# Reworking a Nanobody Against the Plasmid Stabilization Protein of Hyphomicrobiales

## The chemical problem

The target was a plasmid stabilization protein from Hyphomicrobiales. The site on it mixed very different demands. An exposed β-strand offered backbone groups for hydrogen bonding, arginines lined the strand and the neighboring helices, and a methionine and a tryptophan formed greasy patches beside a lone aspartate. A binder had to satisfy the strand, cover the greasy patches and manage a good deal of positive charge.

Target sequence: MRSIRVSRTFNDQLNALLAYGEERFGRAVAEEKKTLVYAIIRDHLAWFPASHIRDPELGLHFYPVTHTPFTLVYDFDEAELRIHFVLHQRADRGSLDPGDVAW

Starting nanobody: QVQLVESGGGSVQAGGSLRLSCAASGVTGSIHAMGWFRQAPGKQREFVAAIKVAVGSTYYADSVKGRFTITRDNAKNTMYLQMDSLKPEDTAVYYCNARIELNPFRYKSYWGQGTQVTVSS

Co-folded model of the target and the binder:
Amino acid sequence: MRSIRVSRTFNDQLNALLAYGEERFGRAVAEEKKTLVYAIIRDHLAWFPASHIRDPELGLHFYPVTHTPFTLVYDFDEAELRIHFVLHQRADRGSLDPGDVAW
Amino acid sequence: QVQLVESGGGSVQAGGSLRLSCAASGVTGSIHAMGWFRQAPGKQREFVAAIKVAVGSTYYADSVKGRFTITRDNAKNTMYLQMDSLKPEDTAVYYCNARIELNPFRYKSYWGQGTQVTVSS
């Protein structure tokens, strides 16, 4: 099994997205989306991290989480899965700076 | 120091059974998952079975489904692999693996030294 790191930036972004979702759609919906995001990280990407699109300019993978409006931004090697960011699917990806990640 | 110690390896004839054990010690965080991987000579290490500790869910490679059973004794931090209907293709070094939550941002993977399983025709 790969080791897993999630960035502090990812954690802050996810908390902000879930807080907005809770205010608009209620707590039960927000908790369900949180559960789906962590399940994808721990149970899918940790095993099959190459299963989706890599952006060659950024050197990062983008994985849209089914049944959520969220996209995970990550990299990996044989030993470790590293989650950098989580974005809303409507976010402007052109403004994404890989250097903005805090670990 | 986290240590994983495998035991129960050995030689058996095809159709036989073995039970592997993995004892975890020195764990200061919570164990998120434990599992077994194997490596035959000249091949890449491959997944065999895993158990998610909190919910008890189990997962198996297709090649071992119905023949192998993974279990865990929570009180002893010990995981077992019951291997039945063994085939020569199951011959490999078997590695215990654990993913341990050190903090909310980091899950670290640890490996045992391995135990040899040999299945002869």
């Amino acid at each position: 099994m790969r080791s897993i790191r999630v960035s502090r930036t990812f954690n802050d972004q996810l908390n902000a997205l879930l807080a907005y979702g809770e205010e608009r759609f209620g707590r039960a919906v927000a908790e369900e989306k949180k559960t789906l995001v962590y399940a994808i990280i721990r149970d899918h990407l940790a095993w099959f991290p190459a299963s989706h699109i890599r952006d060659p300019e950024l050197g990062l993978h983008f994985y849209p989480v089914t049944h959520t409006p969220f996209t995970l931004v990550y990299d990996f090697d044989e030993a470790e899965l590293r989650i950098h960011f989580v974005l809303h699917q409507r976010a402007d990806r052109g403004s994404l700076d890989p250097g903005d990640v805090a670990w | 120091q986290v240590q994983l110690v495998e035991s129960g390896g050995g030689s058996v004839q095809a159709g036989g059974s073995l039970r592997l054990s993995c004892a975890a010690s020195g764990v200061t965080g919570s164990i998120h998952a434990m599992g077994w991987f194997r490596q035959a000579p000249g091949k890449q290490r491959e997944f065999v079975a895993a158990i998610k500790v909190a919910v008890g869910s189990t997962y198996y490679a297709d090649s071992v489904k119905g023949r192998f059973t993974i279990t865990r004794d929570n009180a002893k931090n010990t995981m077992y692999l019951q291997m039945d209907s063994l085939k020569p293709e199951d011959t490999a070094v078997y590695y215990c693996n654990a993913r341990i939550e050190l903090n909310p941002f980091r899950y670290k993977s640890y490996w045992g030294q391995g135990t040899q399983v040999t299945v002869s025709s």

Residues were numbered sequentially along each chain, not by an antibody scheme. In the starting model, the nanobody's third loop (CDR3) ran along the target's strand. Phe105 and Tyr107 made backbone-to-backbone hydrogen bonds with target Val6 and Ile4, and the backbone of Ser109 bonded to target Ser3. Arg99 reached target Met1, Arg2 and Ile4. In CDR2, Lys52 formed a salt bridge with target Asp43, while framework residues Phe37 and Phe47 covered target Trp47.

Nothing here was tested at the bench: the structures are computed, and every effect on binding is a model's prediction. Each mutant was compared with the parent, meaning the best design up to that point.

## p.Ala33Glu + p.Ser109Ala

Ala33, in CDR1, packed against target Met1. Ser109, late in CDR3, used its side chain to hydrogen-bond the backbone of Met1 and its own backbone to bond Ser3. The two swaps put an acid at 33 and removed a hydroxyl at 109.

Relative to the parent, p.Ala33Glu + p.Ser109Ala was predicted to make the interaction with the target stronger, and the mutant became the new parent. Glu33 packed on Met1 and Trp47 and hydrogen-bonded Trp47, although it also lay near the like-charged Asp43. Ala109 kept the backbone bond to Ser3 and rested on Met1. The new polar contact with Trp47 may have helped, but the swaps were not separated.

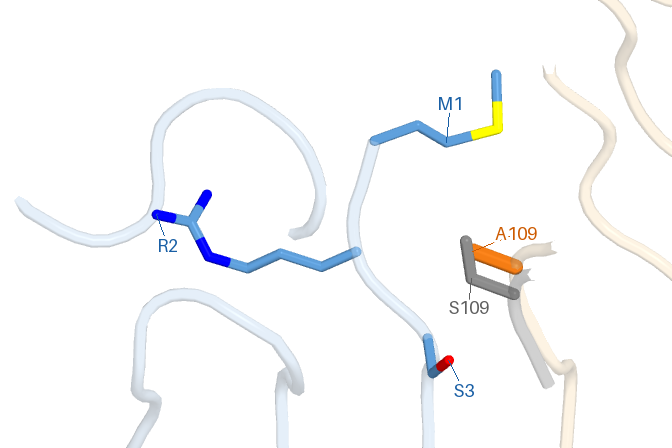
Close-up of p.Ser109Ala with target residues Met1, Arg2 and Ser3; the old side chain is gray, the new one orange and the target blue. The close-ups each come from a single predicted structure, whose polar contacts are dashed; the text counts only contacts that most of the models share.

## p.Arg99Leu + p.Ala109Ser

Arg99, in CDR3, packed on target Met1 and Ile4, and its side chain hydrogen-bonded the backbones of Arg2 and Arg42. One swap replaced it with leucine; the other returned serine to position 109.

The mutant carrying p.Arg99Leu + p.Ala109Ser was predicted to underperform the parent by a wide margin, and it was set aside. The model could not place it confidently, so no new contacts can be described. Leucine cannot make arginine's hydrogen bonds, which is a likely part of the loss, since serine had already been accommodated at 109 in the starting design.

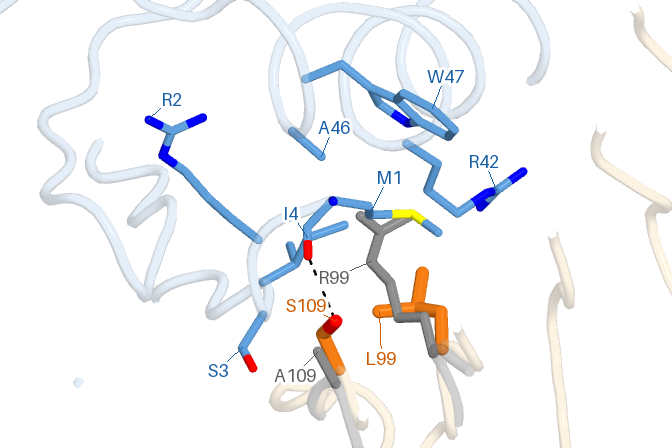
Close-up of p.Arg99Leu + p.Ala109Ser with target residues Met1, Arg2, Ile4, Arg42, Ala46 and Trp47.

## p.Lys52Arg + p.Ala109Asn

Lys52, in CDR2, packed on target Asp43 and formed a salt bridge with it. Ala109 packed on Met1 and held Ser3 through its backbone.

Two changes were made to the binder: p.Lys52Arg + p.Ala109Asn. The predicted outcome for binding was a steep decline, and the parent was kept. No reliable placement emerged. Arginine preserves the positive charge that Asp43 calls for, so charge alone does not explain the result, and the contacts do not show which swap was responsible.

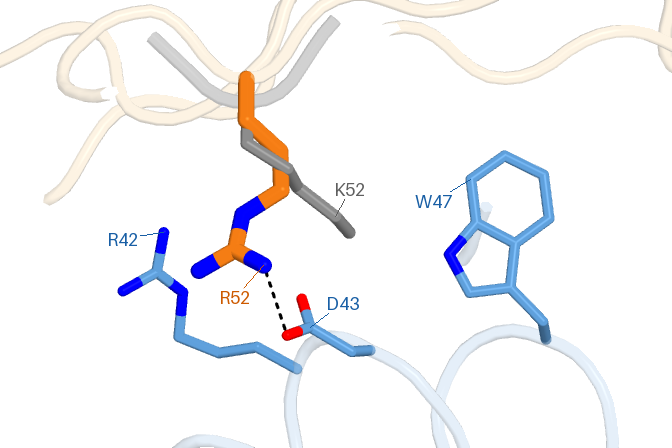
Close-up of p.Lys52Arg with target residues Arg42, Asp43 and Trp47.

## p.Asn97Tyr + p.Arg99Lys

Asn97, in CDR3, packed on target Met1 close to where Arg99 made its contacts with Met1, Ile4 and the backbones of Arg2 and Arg42. The swaps enlarged the first side chain and exchanged one positive charge for another at the second.

p.Asn97Tyr + p.Arg99Lys: a far worse binder, according to the model, and the parent stood. The modelled position was too uncertain to read. Tyrosine is much bulkier than asparagine and may have crowded Met1, but the effect of lysine cannot be separated from it here.

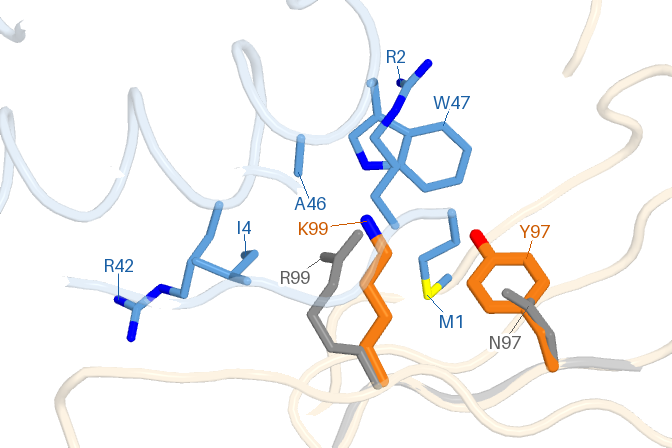
Close-up of p.Asn97Tyr + p.Arg99Lys, laid onto the earlier design's pose, with target residues Met1, Arg2, Ile4, Arg42, Ala46 and Trp47.

## p.Met34Leu + p.Ala98Glu

Met34, in CDR1, and Ala98, in CDR3, each made only marginal contact with target Met1. One swap exchanged similar nonpolar side chains; the other introduced an acid.

Relative to the parent, p.Met34Leu + p.Ala98Glu was predicted to make the interaction neither stronger nor weaker, and the parent was retained. Leu34 still grazed Met1, and Glu98 found no steady partner. Elsewhere, Asn97 gained a hydrogen bond to the backbone of Met1, and Glu33 no longer sat close to Asp43. The small effect fits two positions that contributed little to begin with.

## p.Glu33Phe + p.Ala50Leu

Glu33 packed on target Met1 and Trp47 and hydrogen-bonded Trp47, with Asp43 nearby. Ala50, in CDR2, also packed on Trp47.

The mutant with p.Glu33Phe + p.Ala50Leu was expected to fall far short of the parent in binding the target, and it was not carried forward. Its pose was not trustworthy. Both swaps added nonpolar bulk around Trp47, and phenylalanine also gave up the hydrogen bond, so crowding is a reasonable but unproven explanation.

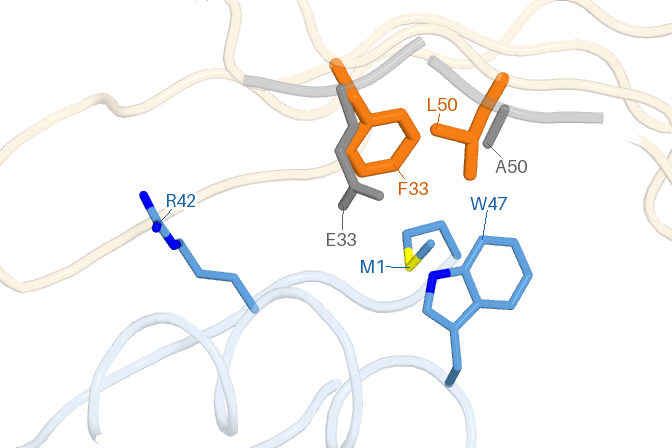
Close-up of p.Glu33Phe + p.Ala50Leu with target residues Met1, Arg42 and Trp47.

## p.Gly35Leu + p.Phe105Tyr

Gly35, in CDR1, only grazed target Met1. Phe105, in CDR3, bonded backbone to backbone with Val6 and packed its ring on Val6, Arg8 and Asn11.

Two changes were made: p.Gly35Leu + p.Phe105Tyr. The predicted outcome was a severe decline, so the parent did not change. The model settled on no dependable arrangement. Leucine puts a side chain where glycine has none, whereas tyrosine adds only a hydroxyl to phenylalanine. Bulk at 35 is therefore a plausible cause, though not an isolated one.

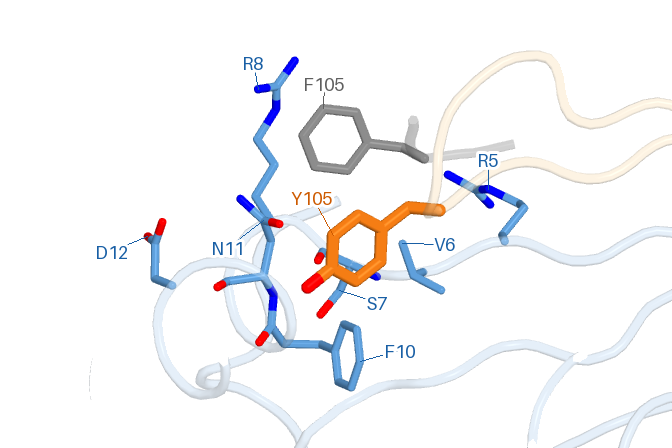
Close-up of p.Phe105Tyr, laid onto the earlier design's pose, with target residues Arg5, Val6, Ser7, Arg8, Phe10, Asn11 and Asp12.

## p.His32Tyr + p.Arg106Tyr

His32, in CDR1, packed on target Arg42. Arg106, in CDR3, packed on target Arg5, setting two positive side chains together. Both positions received tyrosine.

p.His32Tyr + p.Arg106Tyr: a far better binder, by prediction, and the new parent. Tyr32 still packed on Arg42 and added a hydrogen bond to Asp43. Tyr106 packed on Arg5 without a positive charge of its own. Relief of like charge at 106 and the added polar contact at 32 both fit the gain, but their shares are unknown.

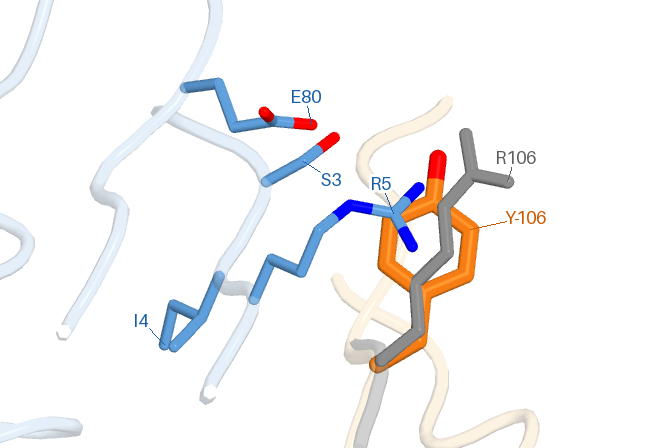
Close-up of p.Arg106Tyr with target residues Ser3, Ile4, Arg5 and Glu80.

## p.Pro104Leu + p.Phe105Ile

Pro104, in CDR3, lightly touched target Val6. Its neighbor Phe105 packed on Val6, Arg8 and Asn11 and made the backbone pairing with Val6. Both swaps installed branched nonpolar side chains.

Relative to the parent, p.Pro104Leu + p.Phe105Ile was predicted to make the interaction much weaker, and the parent stayed in place. Leu104 shifted to a slight touch on Tyr38. Ile105 kept the backbone pairing and its packing on Val6, but no longer packed on Arg8 or Asn11. Lost packing may have contributed, but the contacts do not settle the cause.

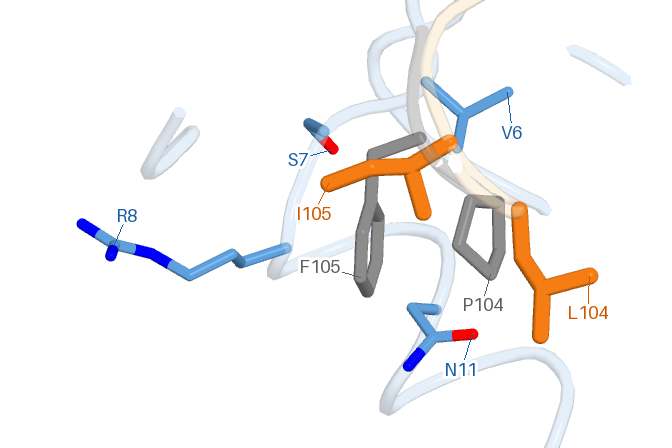
Close-up of p.Pro104Leu + p.Phe105Ile with target residues Val6, Ser7, Arg8 and Asn11.

## p.Phe105Tyr + p.Tyr107Arg

Phe105 held the Val6 end of the strand. Tyr107 paired backbone to backbone with target Ile4, packed on Ile4 and Arg42, and hydrogen-bonded Arg42 through its side chain.

The mutant bearing p.Phe105Tyr + p.Tyr107Arg was predicted to underperform the parent badly, and it went no further. Its placement was too doubtful to interpret. Arginine at 107 would bring a second positive charge toward Arg42, so repulsion is a likely contributor.

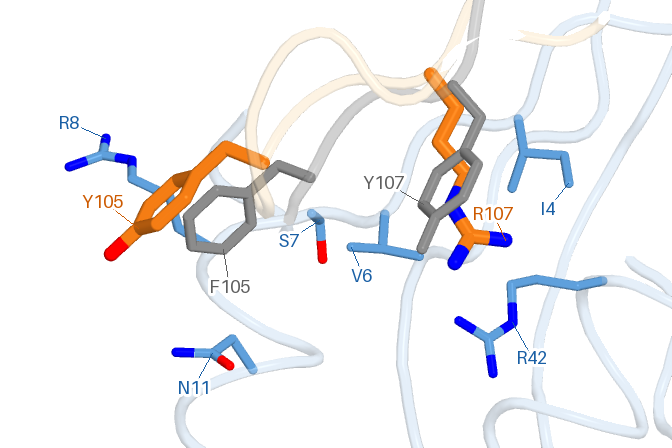
Close-up of p.Phe105Tyr + p.Tyr107Arg, laid onto the earlier design's pose, with target residues Ile4, Val6, Ser7, Arg8, Asn11 and Arg42.

## p.Asn97Val + p.Tyr107Phe

Asn97 packed a polar side chain on target Met1. Tyr107 combined backbone pairing to Ile4 with packing on Ile4 and Arg42 and a hydrogen bond to Arg42. Both swaps made the side chain less polar.

Two changes were made to the binder: p.Asn97Val + p.Tyr107Phe. The predicted outcome for binding was an improvement, and this mutant became the parent. Val97 packed on Met1, while Phe107 kept the backbone pairing and the packing but lost the hydrogen bond. A nonpolar partner for Met1 offers one reason for the gain, though the pair was tested only together.

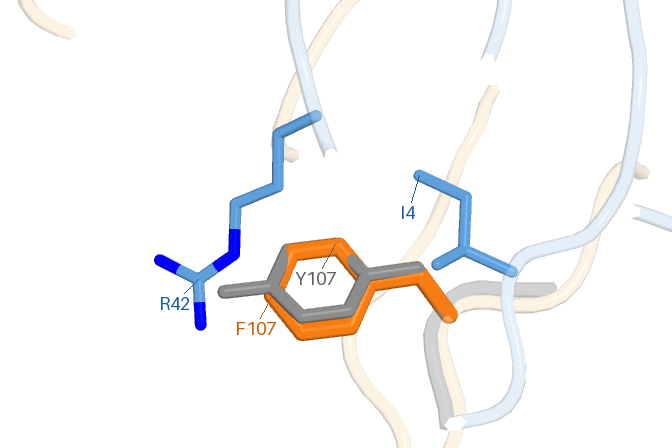
Close-up of p.Tyr107Phe with target residues Ile4 and Arg42.

## p.Tyr106Asn + p.Ala109Thr

Tyr106 packed on target Arg5, and Ala109 held target Ser3 by a backbone hydrogen bond. The swaps removed an aromatic ring at one position and added a hydroxyl at the other.

p.Tyr106Asn + p.Ala109Thr: a far worse binder in the model's estimate, leaving the parent unchanged. Asn106 made only faint contact with Ile4 and Arg5. Thr109 kept its backbone bond and gained side-chain hydrogen bonds to the backbones of Met1, Arg2 and Ser3, yet framework Trp111 lost its packing on Met1. Losing the ring over Arg5 probably mattered, and the extra hydrogen bonds did not compensate.

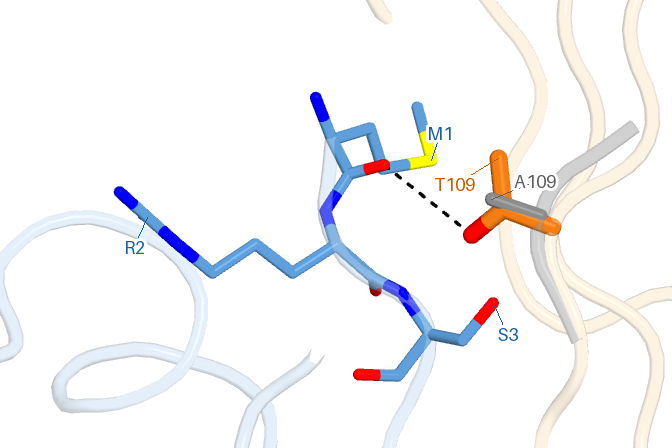
Close-up of p.Ala109Thr with target residues Met1, Arg2 and Ser3.

## p.Tyr32Lys + p.Ala98Glu

Tyr32 packed on target Arg42 and hydrogen-bonded Asp43; Ala98 barely met Met1. The swaps introduced one positive and one negative charge.

Relative to the parent, p.Tyr32Lys + p.Ala98Glu was predicted to make the interaction weaker, and it was not adopted. Lys32 had no steady contact, and Glu98 only brushed Met1. Packing by Ala50 on Trp47, Phe107 on Arg42 and Trp111 on Met1 also disappeared, while Phe105 gained packing on Ser7 and Glu33 moved near Asp43. Loss of the tyrosine's contacts, with a positive charge placed near Arg42, is the likelier cause.

## p.Gly35Asp + p.Tyr106Met

Gly35 lightly touched target Met1, and Tyr106 packed on Arg5. The swaps placed a charged side chain at 35 and a flexible nonpolar one at 106.

The mutant with p.Gly35Asp + p.Tyr106Met was predicted to perform far below the parent, which was retained. No credible pose was available. Aspartate added both size and charge beside Met1, and methionine lacked the aromatic ring; either could have hurt.

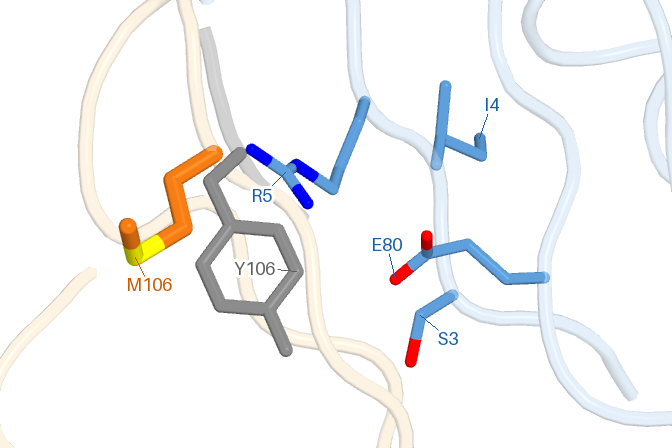
Close-up of p.Tyr106Met, laid onto the earlier design's pose, with target residues Ser3, Ile4, Arg5 and Glu80.

## p.Tyr106Asn + p.Ala109Lys

Tyr106 again gave up its ring on target Arg5, this time alongside a long, positive side chain at 109, where alanine's backbone bonded to Ser3.

Two changes were made: p.Tyr106Asn + p.Ala109Lys. The predicted outcome was a sharp decline, and the parent remained. The model offered no firm placement. Lysine brought length and positive charge to a site rich in arginine, a poor match on simple grounds, but the loss of Tyr106 was present too.

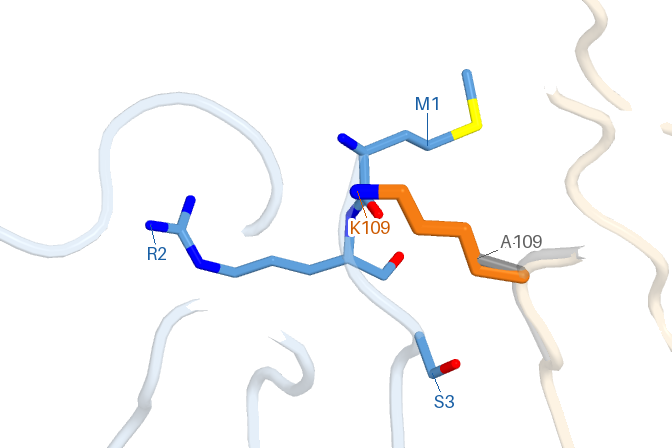
Close-up of p.Ala109Lys, laid onto the earlier design's pose, with target residues Met1, Arg2 and Ser3.

## p.Val97Asp + p.Lys108Arg

Val97 packed on target Met1, and Lys108, in CDR3, just reached Ser3. The first swap put an acid against Met1; the second preserved a positive charge.

p.Val97Asp + p.Lys108Arg: a far worse binder, the model predicted, so the parent held. Asp97 scarcely touched Met1, and Arg108 behaved much as lysine had. Arg99 lost its packing on Ile4 and Tyr32 its bond to Asp43; Phe107 gained packing on Tyr38, and Glu33 came close to Asp43. A charged group is a poor partner for nonpolar Met1, which probably explains much of the drop.

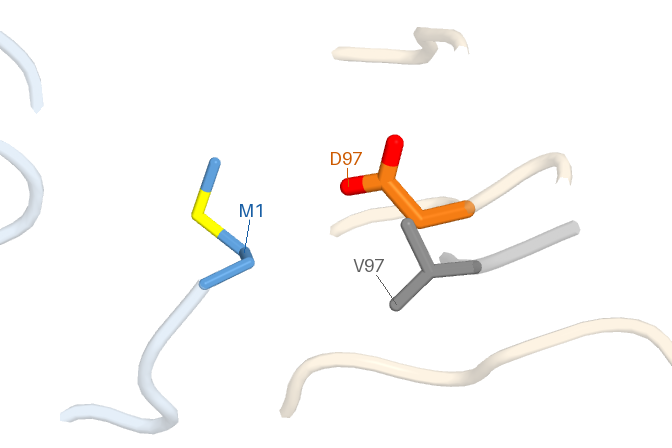
Close-up of p.Val97Asp with target residue Met1.

## p.Arg99Lys + p.Phe107Tyr

Arg99 packed on target Met1 and Ile4 and hydrogen-bonded the backbone of Arg2. Phe107 paired with Ile4 and packed on Ile4 and Arg42. The second swap restored the starting residue.

Relative to the parent, p.Arg99Lys + p.Phe107Tyr was predicted to make the interaction weaker, and it was dropped. Lys99 kept Met1 and the Arg2 bond but not the packing on Ile4. Tyr107 kept its backbone pairing and hydrogen-bonded Arg42, but lost its packing. Trp111 also came away from Met1. Reduced nonpolar packing fits the decline, without showing which swap cost more.

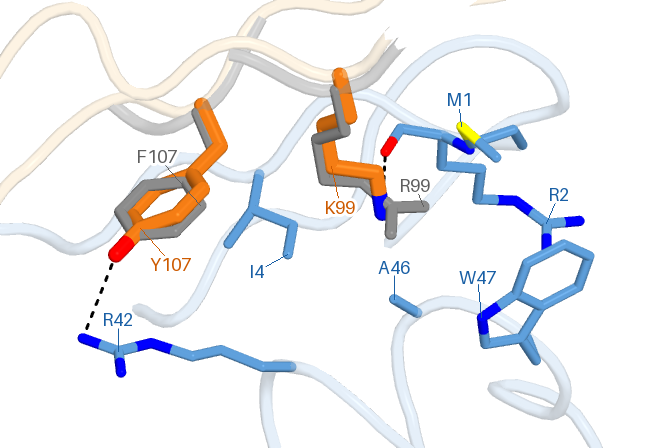
Close-up of p.Arg99Lys + p.Phe107Tyr with target residues Met1, Arg2, Ile4, Arg42, Ala46 and Trp47.

## p.Phe105Trp + p.Phe107Asp

Phe105 packed on target Val6, Arg8 and Asn11, and Phe107 on Ile4 and Arg42, each with its backbone paired to the strand. One swap enlarged the aromatic ring; the other replaced a ring with an acid.

The mutant carrying p.Phe105Trp + p.Phe107Asp was predicted to underperform the parent, and it was not kept. Both backbone pairings survived. Trp105 lost Arg8, while Asp107 formed a salt bridge with Arg42, as did Glu101. Ala109 gained packing on Met1, but Tyr32 lost its bond to Asp43. The new salt bridges evidently did not make up for what was lost, perhaps including the ring at 107.

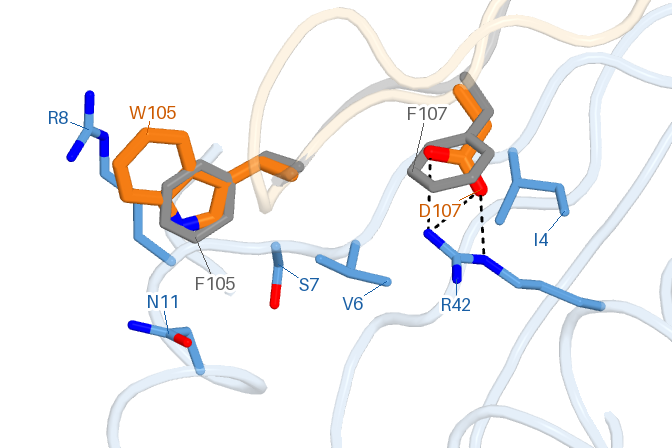
Close-up of p.Phe105Trp + p.Phe107Asp with target residues Ile4, Val6, Ser7, Arg8, Asn11 and Arg42.

## p.Pro104Ser + p.Phe105Ser

Pro104 made slight contact with target Val6, and Phe105 contributed its ring and backbone pairing. Both became small and polar.

Two changes were made to the binder: p.Pro104Ser + p.Phe105Ser. The predicted outcome for binding was no change, and the parent was kept. Ser104 lightly touched Val6, Tyr38 and Arg42. Ser105 retained the backbone pairing with Val6 and hydrogen-bonded Asn11 in place of the ring's packing. That polar contact may have offset the lost ring.

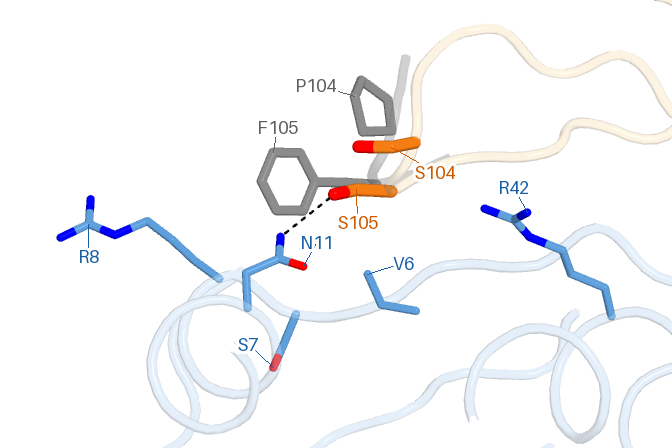
Close-up of p.Pro104Ser + p.Phe105Ser with target residues Val6, Ser7, Arg8, Asn11 and Arg42.

## The final design

The best design overall was the parent established by p.Asn97Val + p.Tyr107Phe. It carried p.His32Tyr + p.Ala33Glu + p.Asn97Val + p.Arg106Tyr + p.Tyr107Phe + p.Ser109Ala, and was predicted to bind far better than the starting nanobody.

Final nanobody: QVQLVESGGGSVQAGGSLRLSCAASGVTGSIYEMGWFRQAPGKQREFVAAIKVAVGSTYYADSVKGRFTITRDNAKNTMYLQMDSLKPEDTAVYYCVARIELNPFYFKAYWGQGTQVTVSS

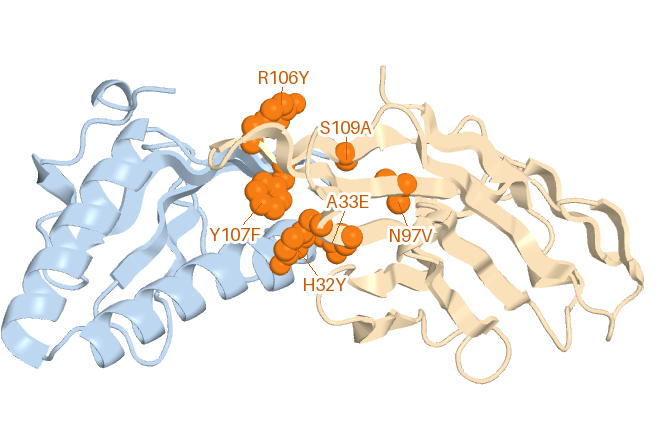
The whole final complex, with the target in pale blue, the binder in pale orange and the side chains that differ from the start as orange spheres.

## What this target wants from a binder

The predictions favor a CDR3 that runs along the target's strand, with the backbones of 105, 107 and 109 bonded to Val6, Ile4 and Ser3. That pairing also persisted in weaker mutants, so it appears useful but not sufficient; the side chains around it matter too.

At 97, a modest nonpolar residue such as valine suits Met1, and aspartate is best avoided. Position 99 favors arginine, which joins nonpolar packing to hydrogen bonding; leucine and lysine appeared only in mutants with poorer predictions, always beside another swap. Tyrosine is favored at 106, against Arg5, over the arginine, asparagine and methionine that were tried. At 107, phenylalanine suits Ile4 and Arg42, and a second positive charge there looks unwise. Position 105 is less clear: serine was tolerated beside Ser104, whereas isoleucine, tyrosine and tryptophan appeared only in losing pairs.

Around the helix, tyrosine at 32 can serve both Arg42 and Asp43, and lysine at 52 supplies a salt bridge to Asp43. Glutamate at 33 came in with a favorable pair, though its hydrogen bond to Trp47 was absent from the final model. Small residues are the safer choice at 35, 50 and 109, where larger ones accompanied large predicted losses, always in combination. Above all, the predictions advise against adding positive charge beside the target's arginines, placing acids against Met1, or trading good packing for an isolated polar contact.